# Side-chain choices in a minibinder for an Actinomycetes minor capsid protein

Target, a minor capsid protein from Actinomycetes: MGYTRDVLDGVALLLAASGLGVYRPGGVYGPDEDITAIGYGVRPEAPDRILWLNTYPVTDTDLTDVTTGLQVWIRTGPDPLDAVDVADGVFAALHNRQGLRFGDTPVELMWRQSQTLLGQDPHGRQEMTANYYVRAQRPGSFLID

Starting binder, 81 residues: SLEDILSKEEIYEIKENTLSIVRARKKEFAGYSRRKYDEATRSIILDVAADKMGEGGDSKDLMAVTNAVWDEVKDTVKELQ

Here is the predicted structure of the unmutated complex.
């Protein structure tokens, strides 16, 4: 599996293991399920509660040791303290996590870079973003390890 | 299987360390919602499991160990709140 898939899958597994939500690789989430759905890609309209992941590059050099940005998009119900509590849970699951392997990708360290309260969406659901940096080994034919 | 990842002794140690930490933080946890308490407890298990597995622990193995330990301790953890 490729580097980005490994990072997304590995983070989703950690969040699920911490009890923050349900992760169904290759599966679907019903609109009436009383769960927090964990996934990546296009954010769904339902269920109301989600942890949605995206990545972006932070450093890309001639070395295999890279830093990748990981955004956790948090959406909860109407209670604003639920989003804060979920963000604290994400921090406990990811921050200072060291020496792991996500599929074929060794991950050296993850840490929170930033967190932003976004307010409510048009349906009154609270939203936040929590951005993490993931330091990992990215393979490539032209990279120096 | 779980025994392919960690020994029975190591899994017992994860359980006991988790319960020790939960007991030590009982006053803090008394004000938590059930959901927040369960999340905090699972995060403690994940931390203890990751430490026991050491460098290079696979996220799938960590999830498997964490879920198995949670299934064994969840009733005790509930009673401690």
């Amino acid at each position: 599996m490729g580097y980005t898939r490994d990072v997304l899958d590995g983070v989703a597994l950690l969040l699920a293991a911490s009890g923050l939500g349900v992760y169904r690789p290759g599966g679907v989430y019903g609109p009436d399920e009383d769960i927090t759905a964990i996934g990546y890609g296009v954010r769904p309209e339902a269920p109301d509660r989600i942890l949605w992941l995206n990545t972006y590059p932070v450093t890309d050099t001639d070395l295999t040791d890279v830093t990748t940005g990981l955004q956790v998009w948090i959406r909860t119900g109407p209670d604003p303290l639920d989003a804060v509590d979920v963000a604290d849970g994400v921090f406990a699951a990811l921050h200072n996590r060291q020496g792991l392997r996500f599929g074929d990708t060794p991950v050296e360290l993850m840490w929170r870079q930033s967190q932003t309260l976004l307010g409510q969406d048009p349906h009154g659901r609270q939203e936040m973003t929590a951005n993490y940096y993931v330091r990992a080994q990215r393979p490539g034919s032209f990279l120096i390890d | 299987s779980l025994e392919d990842i960690l020994s029975k002794e190591e899994i017992y140690e994860i359980k006991e360390n988790t319960l020790s930490i939960v007991r030590a933080r009982k006053k803090e946890f008394a004000g938590y919602s059930r959901r927040k308490y369960d999340e905090a407890t699972r995060s403690i298990i994940l931390d203890v499991a990751a430490d026991k597995m050491g460098e290079g622990g696979d996220s799938k193995d960590l999830m498997a160990v964490t879920n198995a330990v949670w299934d064994e301790v969840k009733d005790t953890v509930k009673e401690l709140q």

The target site includes a helix carrying L13, L14, A17 and S18, the adjoining loop at G19 and L20, a helical stretch from D85 to A93, the loop residue R97, and a strand from G99 to F102. The binder meets it with helices 2 and 3 and the loop between them.

All structures and binding outcomes here are computed, not measured. Each step is compared with the parent sequence, meaning the best design so far, and substitutions carry forward only where stated.

## 1. L46V

Binder L46, on helix 2, rests against target R97. Built from the starting sequence, the L46V variant is predicted to bind neither more strongly nor more weakly. V46 touches target A17 instead, and binder R42 gains a hydrogen bond to the A17 backbone, so gains may balance losses.

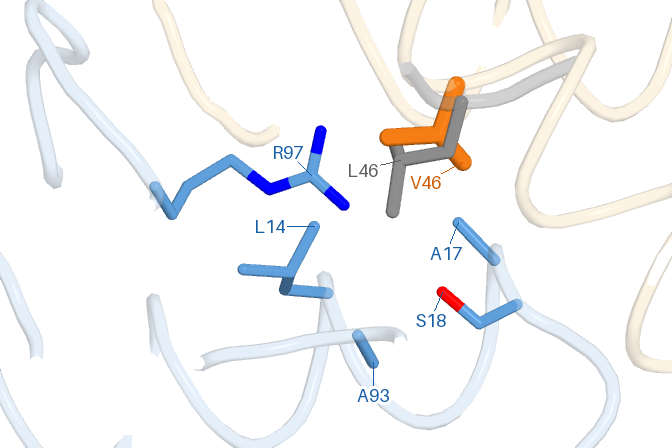
L46V beside target L14, A17, S18, A93 and R97, with the old side chain gray, the new one orange and target residues blue. Each close-up shows one of several predicted models, with close polar atoms joined by dashes; the text counts only contacts that most of the models share.

## 2. K36R

Binder K36, on helix 2, lies against target D85 and forms a salt bridge with it. K36R leaves an equally good binder in the prediction. Arginine keeps the charge but only grazes D85, suggesting that close pairing here is dispensable.

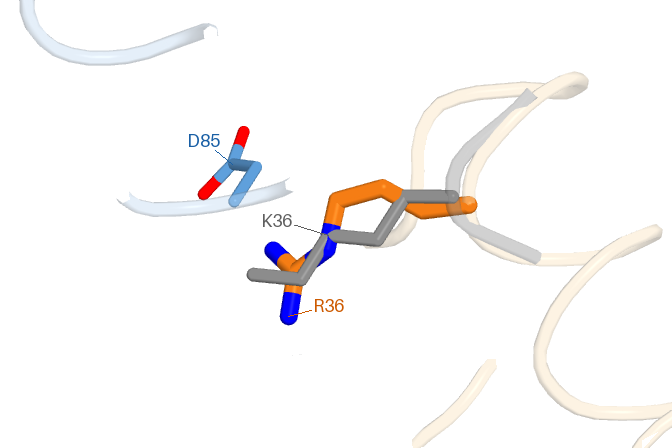
K36R beside target D85.

## 3. A24S and V77I

Binder A24 on helix 1 and V77 on helix 3 have no lasting contact with the target. The substitutions are expected to make binding neither tighter nor looser. Both new residues also stay off the interface, which probably explains the tolerance.

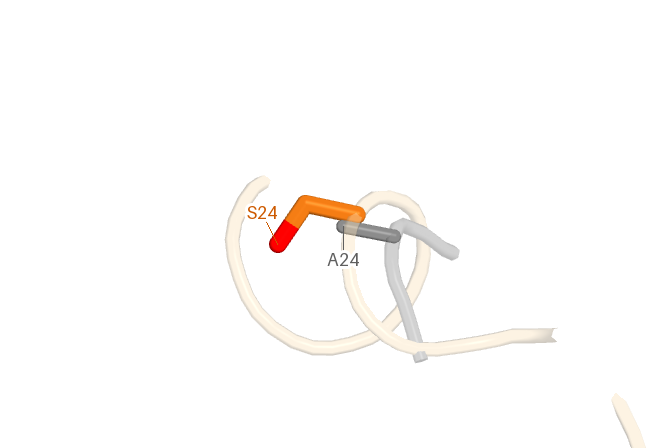
A24S, with no target residue near enough to draw.

## 4. E39T and M63V

Binder E39, on helix 2, skims target S18, G19 and L20, while M63, on helix 3, lies against target L13 and A17. The double variant is predicted to be a far stronger binder and becomes the parent sequence.

T39 settles against target L20, and V63 meets target L13, L14 and A17. Binder R42 and S59 gain hydrogen bonds to the target backbone at A17 and R101 respectively, while binder T66 leaves A17. Removing a charge beside a leucine and shortening the methionine may let the helices seat better, but neither substitution can be credited alone.

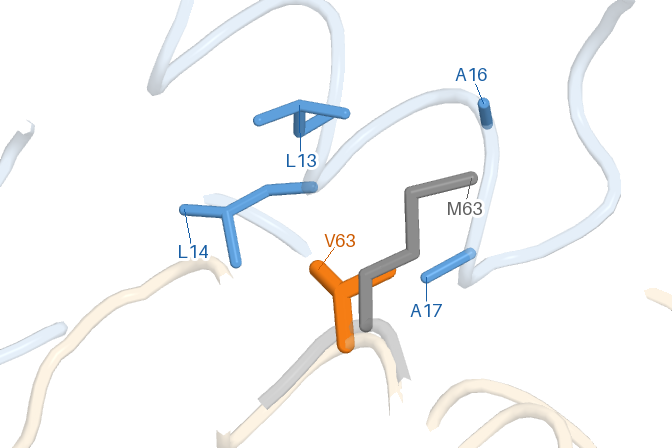
M63V beside target L13, L14, A16 and A17.

## 5. G57A

Binder G57, in the loop, hydrogen-bonds to target R101, backbone to backbone. G57A yields a stronger predicted binder and is carried forward. A57 keeps the same bond, so contacts do not explain the gain. Alanine is less flexible than glycine and may steady the loop in its bound shape.

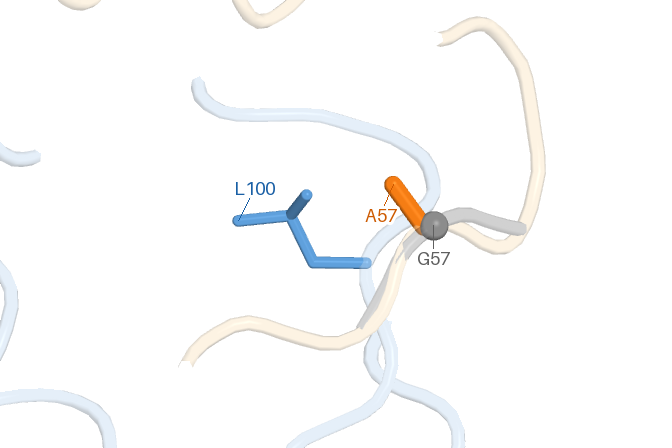
G57A beside target L100.

## 6. N67Y

Binder N67, on helix 3, only brushes target A17. N67Y is expected to bind about as tightly as the parent sequence. Tyrosine leans on A17 and hydrogen-bonds to the target backbone at A16 and A17, but binder R42 loses its own bond to A17. The exchange may simply cancel out.

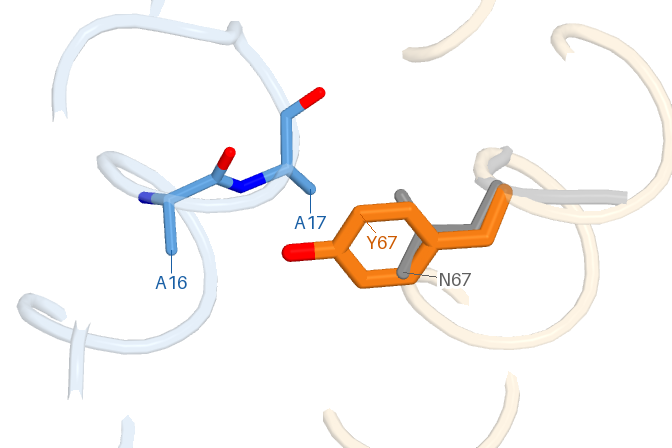
N67Y beside target A16 and A17.

## 7. R42A and N67E

Binder R42, on helix 2, bonds to the backbone of target A17 and lies across S18 and G19, while binder N67 grazes A17. The variant with both substitutions is by far the weaker binder in the prediction. A42 reaches only S18, and E67 holds no contact. Losing the arginine's reach is a plausible cause, though the new negative charge could contribute.

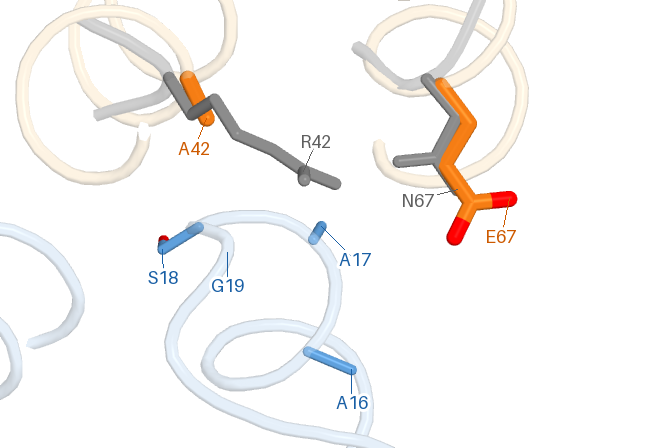
R42A and N67E beside target A16, A17, S18 and G19.

## 8. A57W

Binder A57 pairs its backbone with that of target R101. A57W leaves a much weaker predicted binder. The backbone bond survives and tryptophan adds contact with target L100, so the contacts offer no clear cause. The loop may accommodate a methyl group but be strained by a bulky ring.

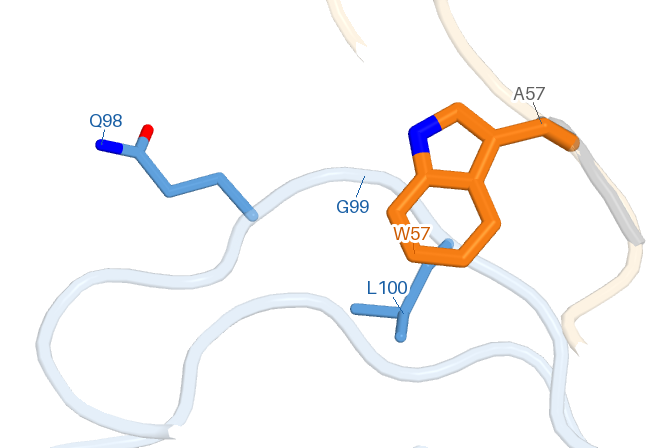
A57W beside target Q98, G99 and L100.

## 9. L46F

In the current parent sequence, binder L46 touches target L14 and R97. L46F is expected to make binding much looser. Phenylalanine keeps both partners, but binder L62 leaves target L100 and binder E55 meets target G99. This rearrangement suggests that the ring is too large and shifts the neighbouring interface.

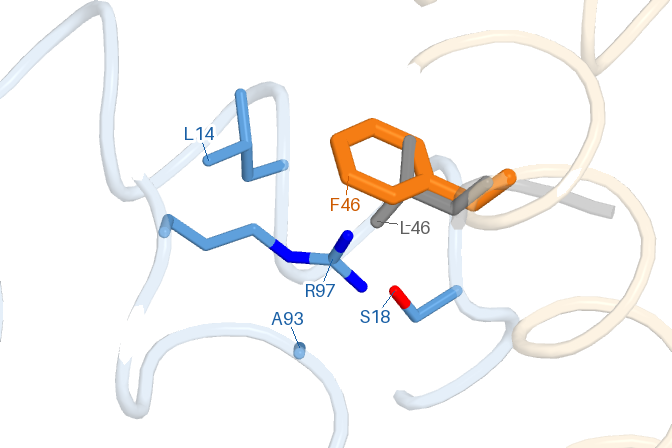
L46F beside target L14, S18, A93 and R97.

## 10. R42K and D47T

Binder R42 engages target A17, S18 and G19, and binder D47, also on helix 2, forms a salt bridge with target R97. Built from the parent sequence, this variant is predicted to bind far more weakly.

K42 still covers S18 and G19 but lacks the bond to A17, and T47 scarcely reaches R97. The side chain of binder S59 also loses its bond to target R101. These polar losses probably add up, though the substitutions cannot be separated.

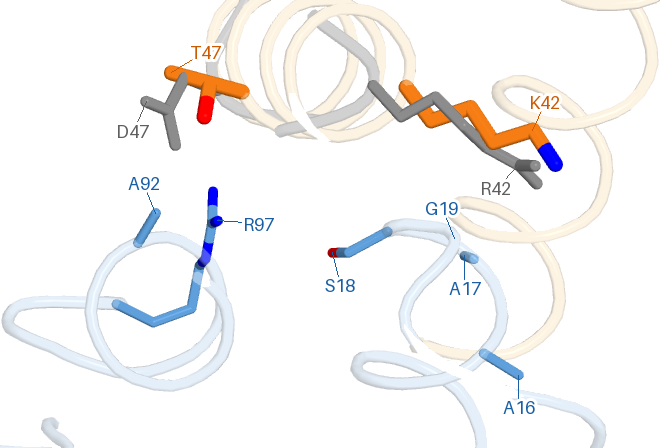
R42K and D47T beside target A16 to G19, A92 and R97.

## 11. K36G and L46V

Binder K36 pairs with target D85, and binder L46 touches target L14 and R97. Together the substitutions leave a weaker predicted binder. G36 loses D85, V46 retains only R97, and the binder's S59 side chain releases target R101. L46V is neutral in step 1, which points toward glycine, a poor helix former, but the parent sequence has changed since then and either could be responsible.

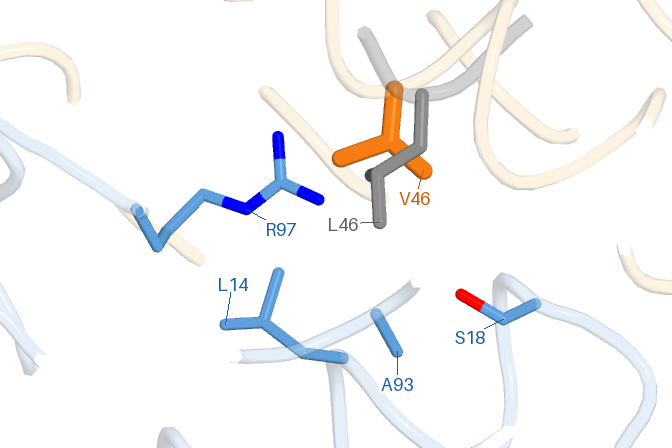
L46V beside target L14, S18, A93 and R97.

## 12. R35H and L46K

Binder R35, on helix 2, sits near the like charge of target R49, while binder L46 rests on target L14 and R97. This pair is expected to loosen binding greatly. The variant cannot be placed reliably on the target, so its contacts are unknown. A lysine between a leucine and a positive arginine is a likely liability, although R35H is not tested alone.

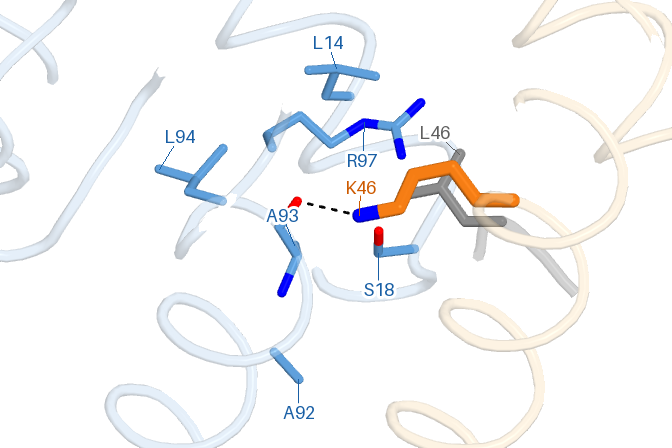
L46K beside target L14, S18, A92, A93, L94 and R97.

## 13. S59E

Binder S59, on helix 3, touches target F102 and bonds to the target R101 backbone through both its side chain and its backbone. The S59E variant is modelled as neither stronger nor weaker than the parent sequence. Glutamate loses the side-chain bond, keeps the rest, and reaches target G10, L13 and L14. Extra packing may offset the lost bond and the cost of a charge among nonpolar residues.

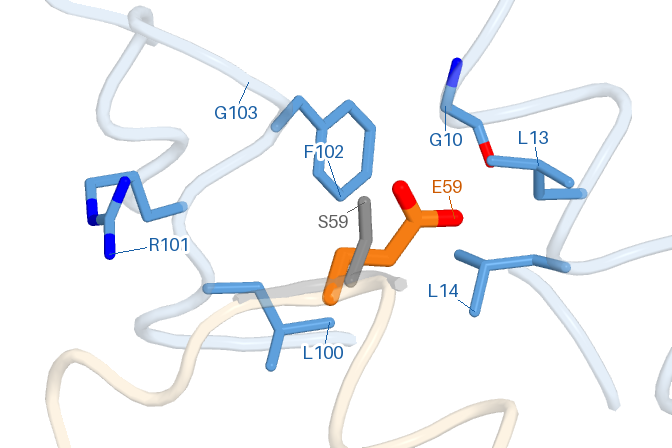
S59E beside target G10, L13, L14 and L100 to G103.

## 14. S59K

Binder S59, with its bonds to target R101 and contact with F102, now becomes lysine. S59K leaves a far weaker predicted binder. No dependable bound arrangement emerges, so contacts cannot explain the loss. Since glutamate is tolerated, lysine's greater length or positive charge may be the difficulty.

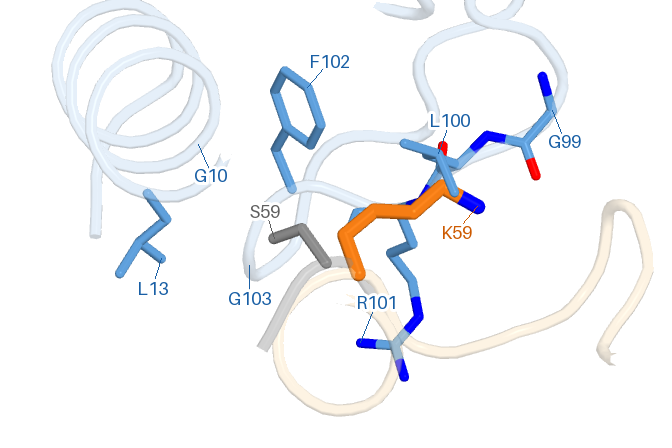
S59K laid onto the parent sequence's pose, beside target G10, L13 and G99 to G103.

## 15. T39F

Binder T39 rests on target L20. T39F is expected to make binding neither tighter nor looser. The ring spreads over target G19, L20, D85, V86 and G89, while binder K36 loses its salt bridge to D85. There appears to be room for bulk here, but no net reward for it.

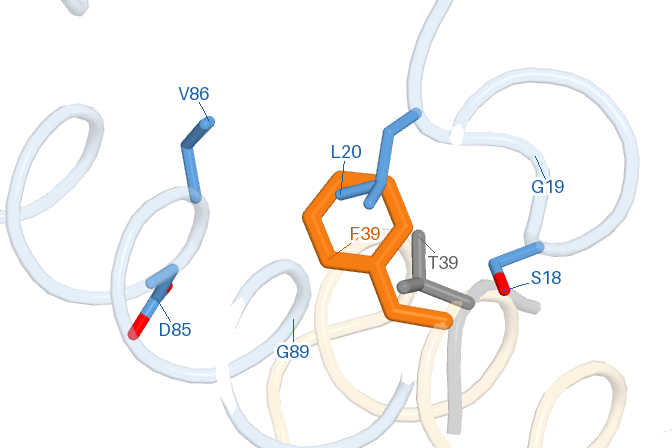
T39F beside target S18, G19, L20, D85, V86 and G89.

## 16. S59V

Binder S59 sits against target F102 and offers its hydroxyl to the target R101 backbone. The S59V variant is predicted to be the stronger binder and becomes the parent sequence. Valine gives up the hydroxyl bond, preserves the backbone pairing, and meets target L14 as well as F102. A compact hydrophobic group probably suits these nonpolar neighbours better than serine does.

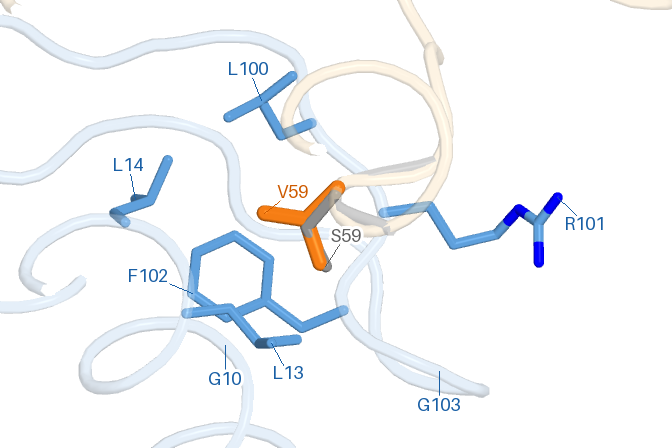
S59V beside target G10, L13, L14 and L100 to G103.

## 17. R42V

Binder R42 spans target S18 and G19 and bonds to the A17 backbone. R42V leaves a weaker predicted binder. Valine touches only S18, and binder L46 loses contact with target L14. This single substitution supports the inference from steps 7 and 10 that the position benefits from arginine's length and hydrogen-bonding tip.

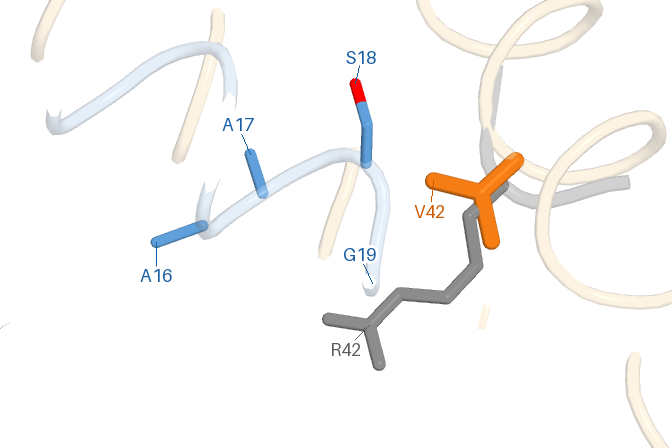
R42V beside target A16, A17, S18 and G19.

## 18. K36R and S43Y

Binder K36 pairs with target D85, while S43, also on helix 2, lightly touches target S18, G89, A92 and A93. The substitutions are expected to make binding looser.

Y43 presses against those same residues and bonds to the G89 backbone, but R36 leaves D85 and binder R42 loses its bond to target A17. Since K36R is neutral on the starting sequence, crowding by tyrosine is the likelier cause, though it is not isolated.

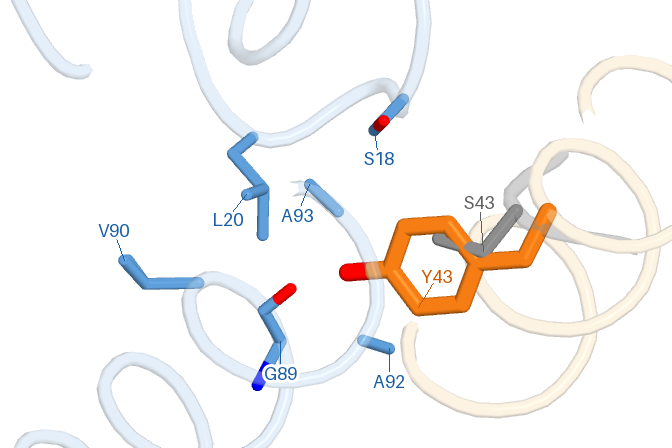
S43Y beside target S18, L20, G89, V90, A92 and A93.

## 19. V59Y

Binder V59 touches target L14 and F102 and pairs with the R101 backbone. The V59Y variant is predicted to be much the weaker binder. Tyrosine keeps the backbone pairing, hydrogen-bonds to target D9, and extends over target G10, L13 and R101 to F102 and G103, but loses L14. It probably cannot fit where valine does, and its wider contact does not compensate.

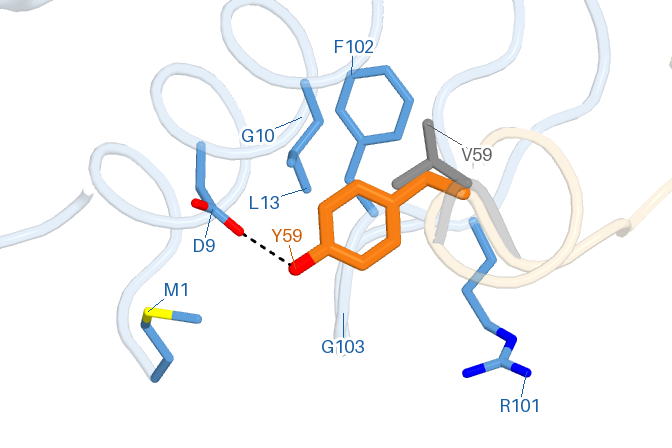
V59Y beside target M1, D9, G10, L13 and R101 to G103.

## The best design and what the target favors

The best design carries E39T, G57A, S59V and M63V. It is predicted to bind far more strongly than the starting sequence, with a confidently modelled interface.

Final sequence: SLEDILSKEEIYEIKENTLSIVRARKKEFAGYSRRKYDTATRSIILDVAADKMGEGADVKDLVAVTNAVWDEVKDTVKELQ

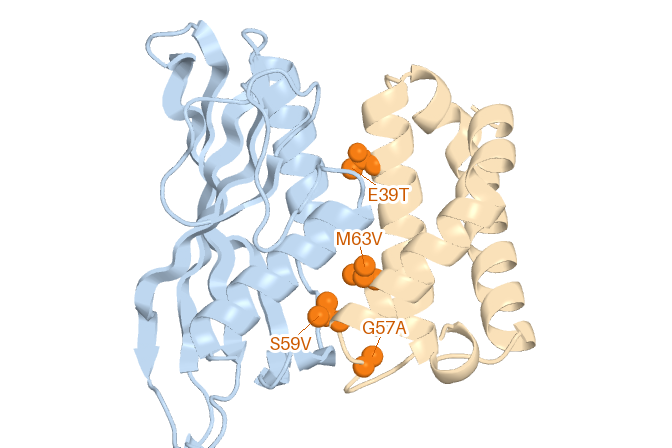
The final complex, with the target pale blue, the binder pale orange and the side chains that differ from the start as orange spheres.

The predictions favor compact hydrophobic side chains against target L13, L14, A17 and F102: valine at binder position 59, leucine at 46, and valine at 63, the last tested only together with threonine at 39. Binder K60 and L62 add packing against target L13 and L100. Along the target strand, they favor backbone hydrogen bonds from binder positions 56, 57 and 59 to G99 and R101, with alanine at 57.

Among polar contacts, binder R42 has the clearest support, reaching target A17, S18 and G19. The salt bridge from binder D47 to target R97 seems worth keeping, though the evidence comes from a paired substitution. The bridge from binder K36 to target D85 looks less critical.

The predictions disfavor large aromatic rings at binder positions 46, 57 and 59, lysine at 59, and short side chains at 42. Paired substitutions also caution against lysine at 46, tyrosine at 43 and glycine at 36. Rings at 39 and 67 are tolerated without benefit, so this site appears to reward a close fit more than added contact.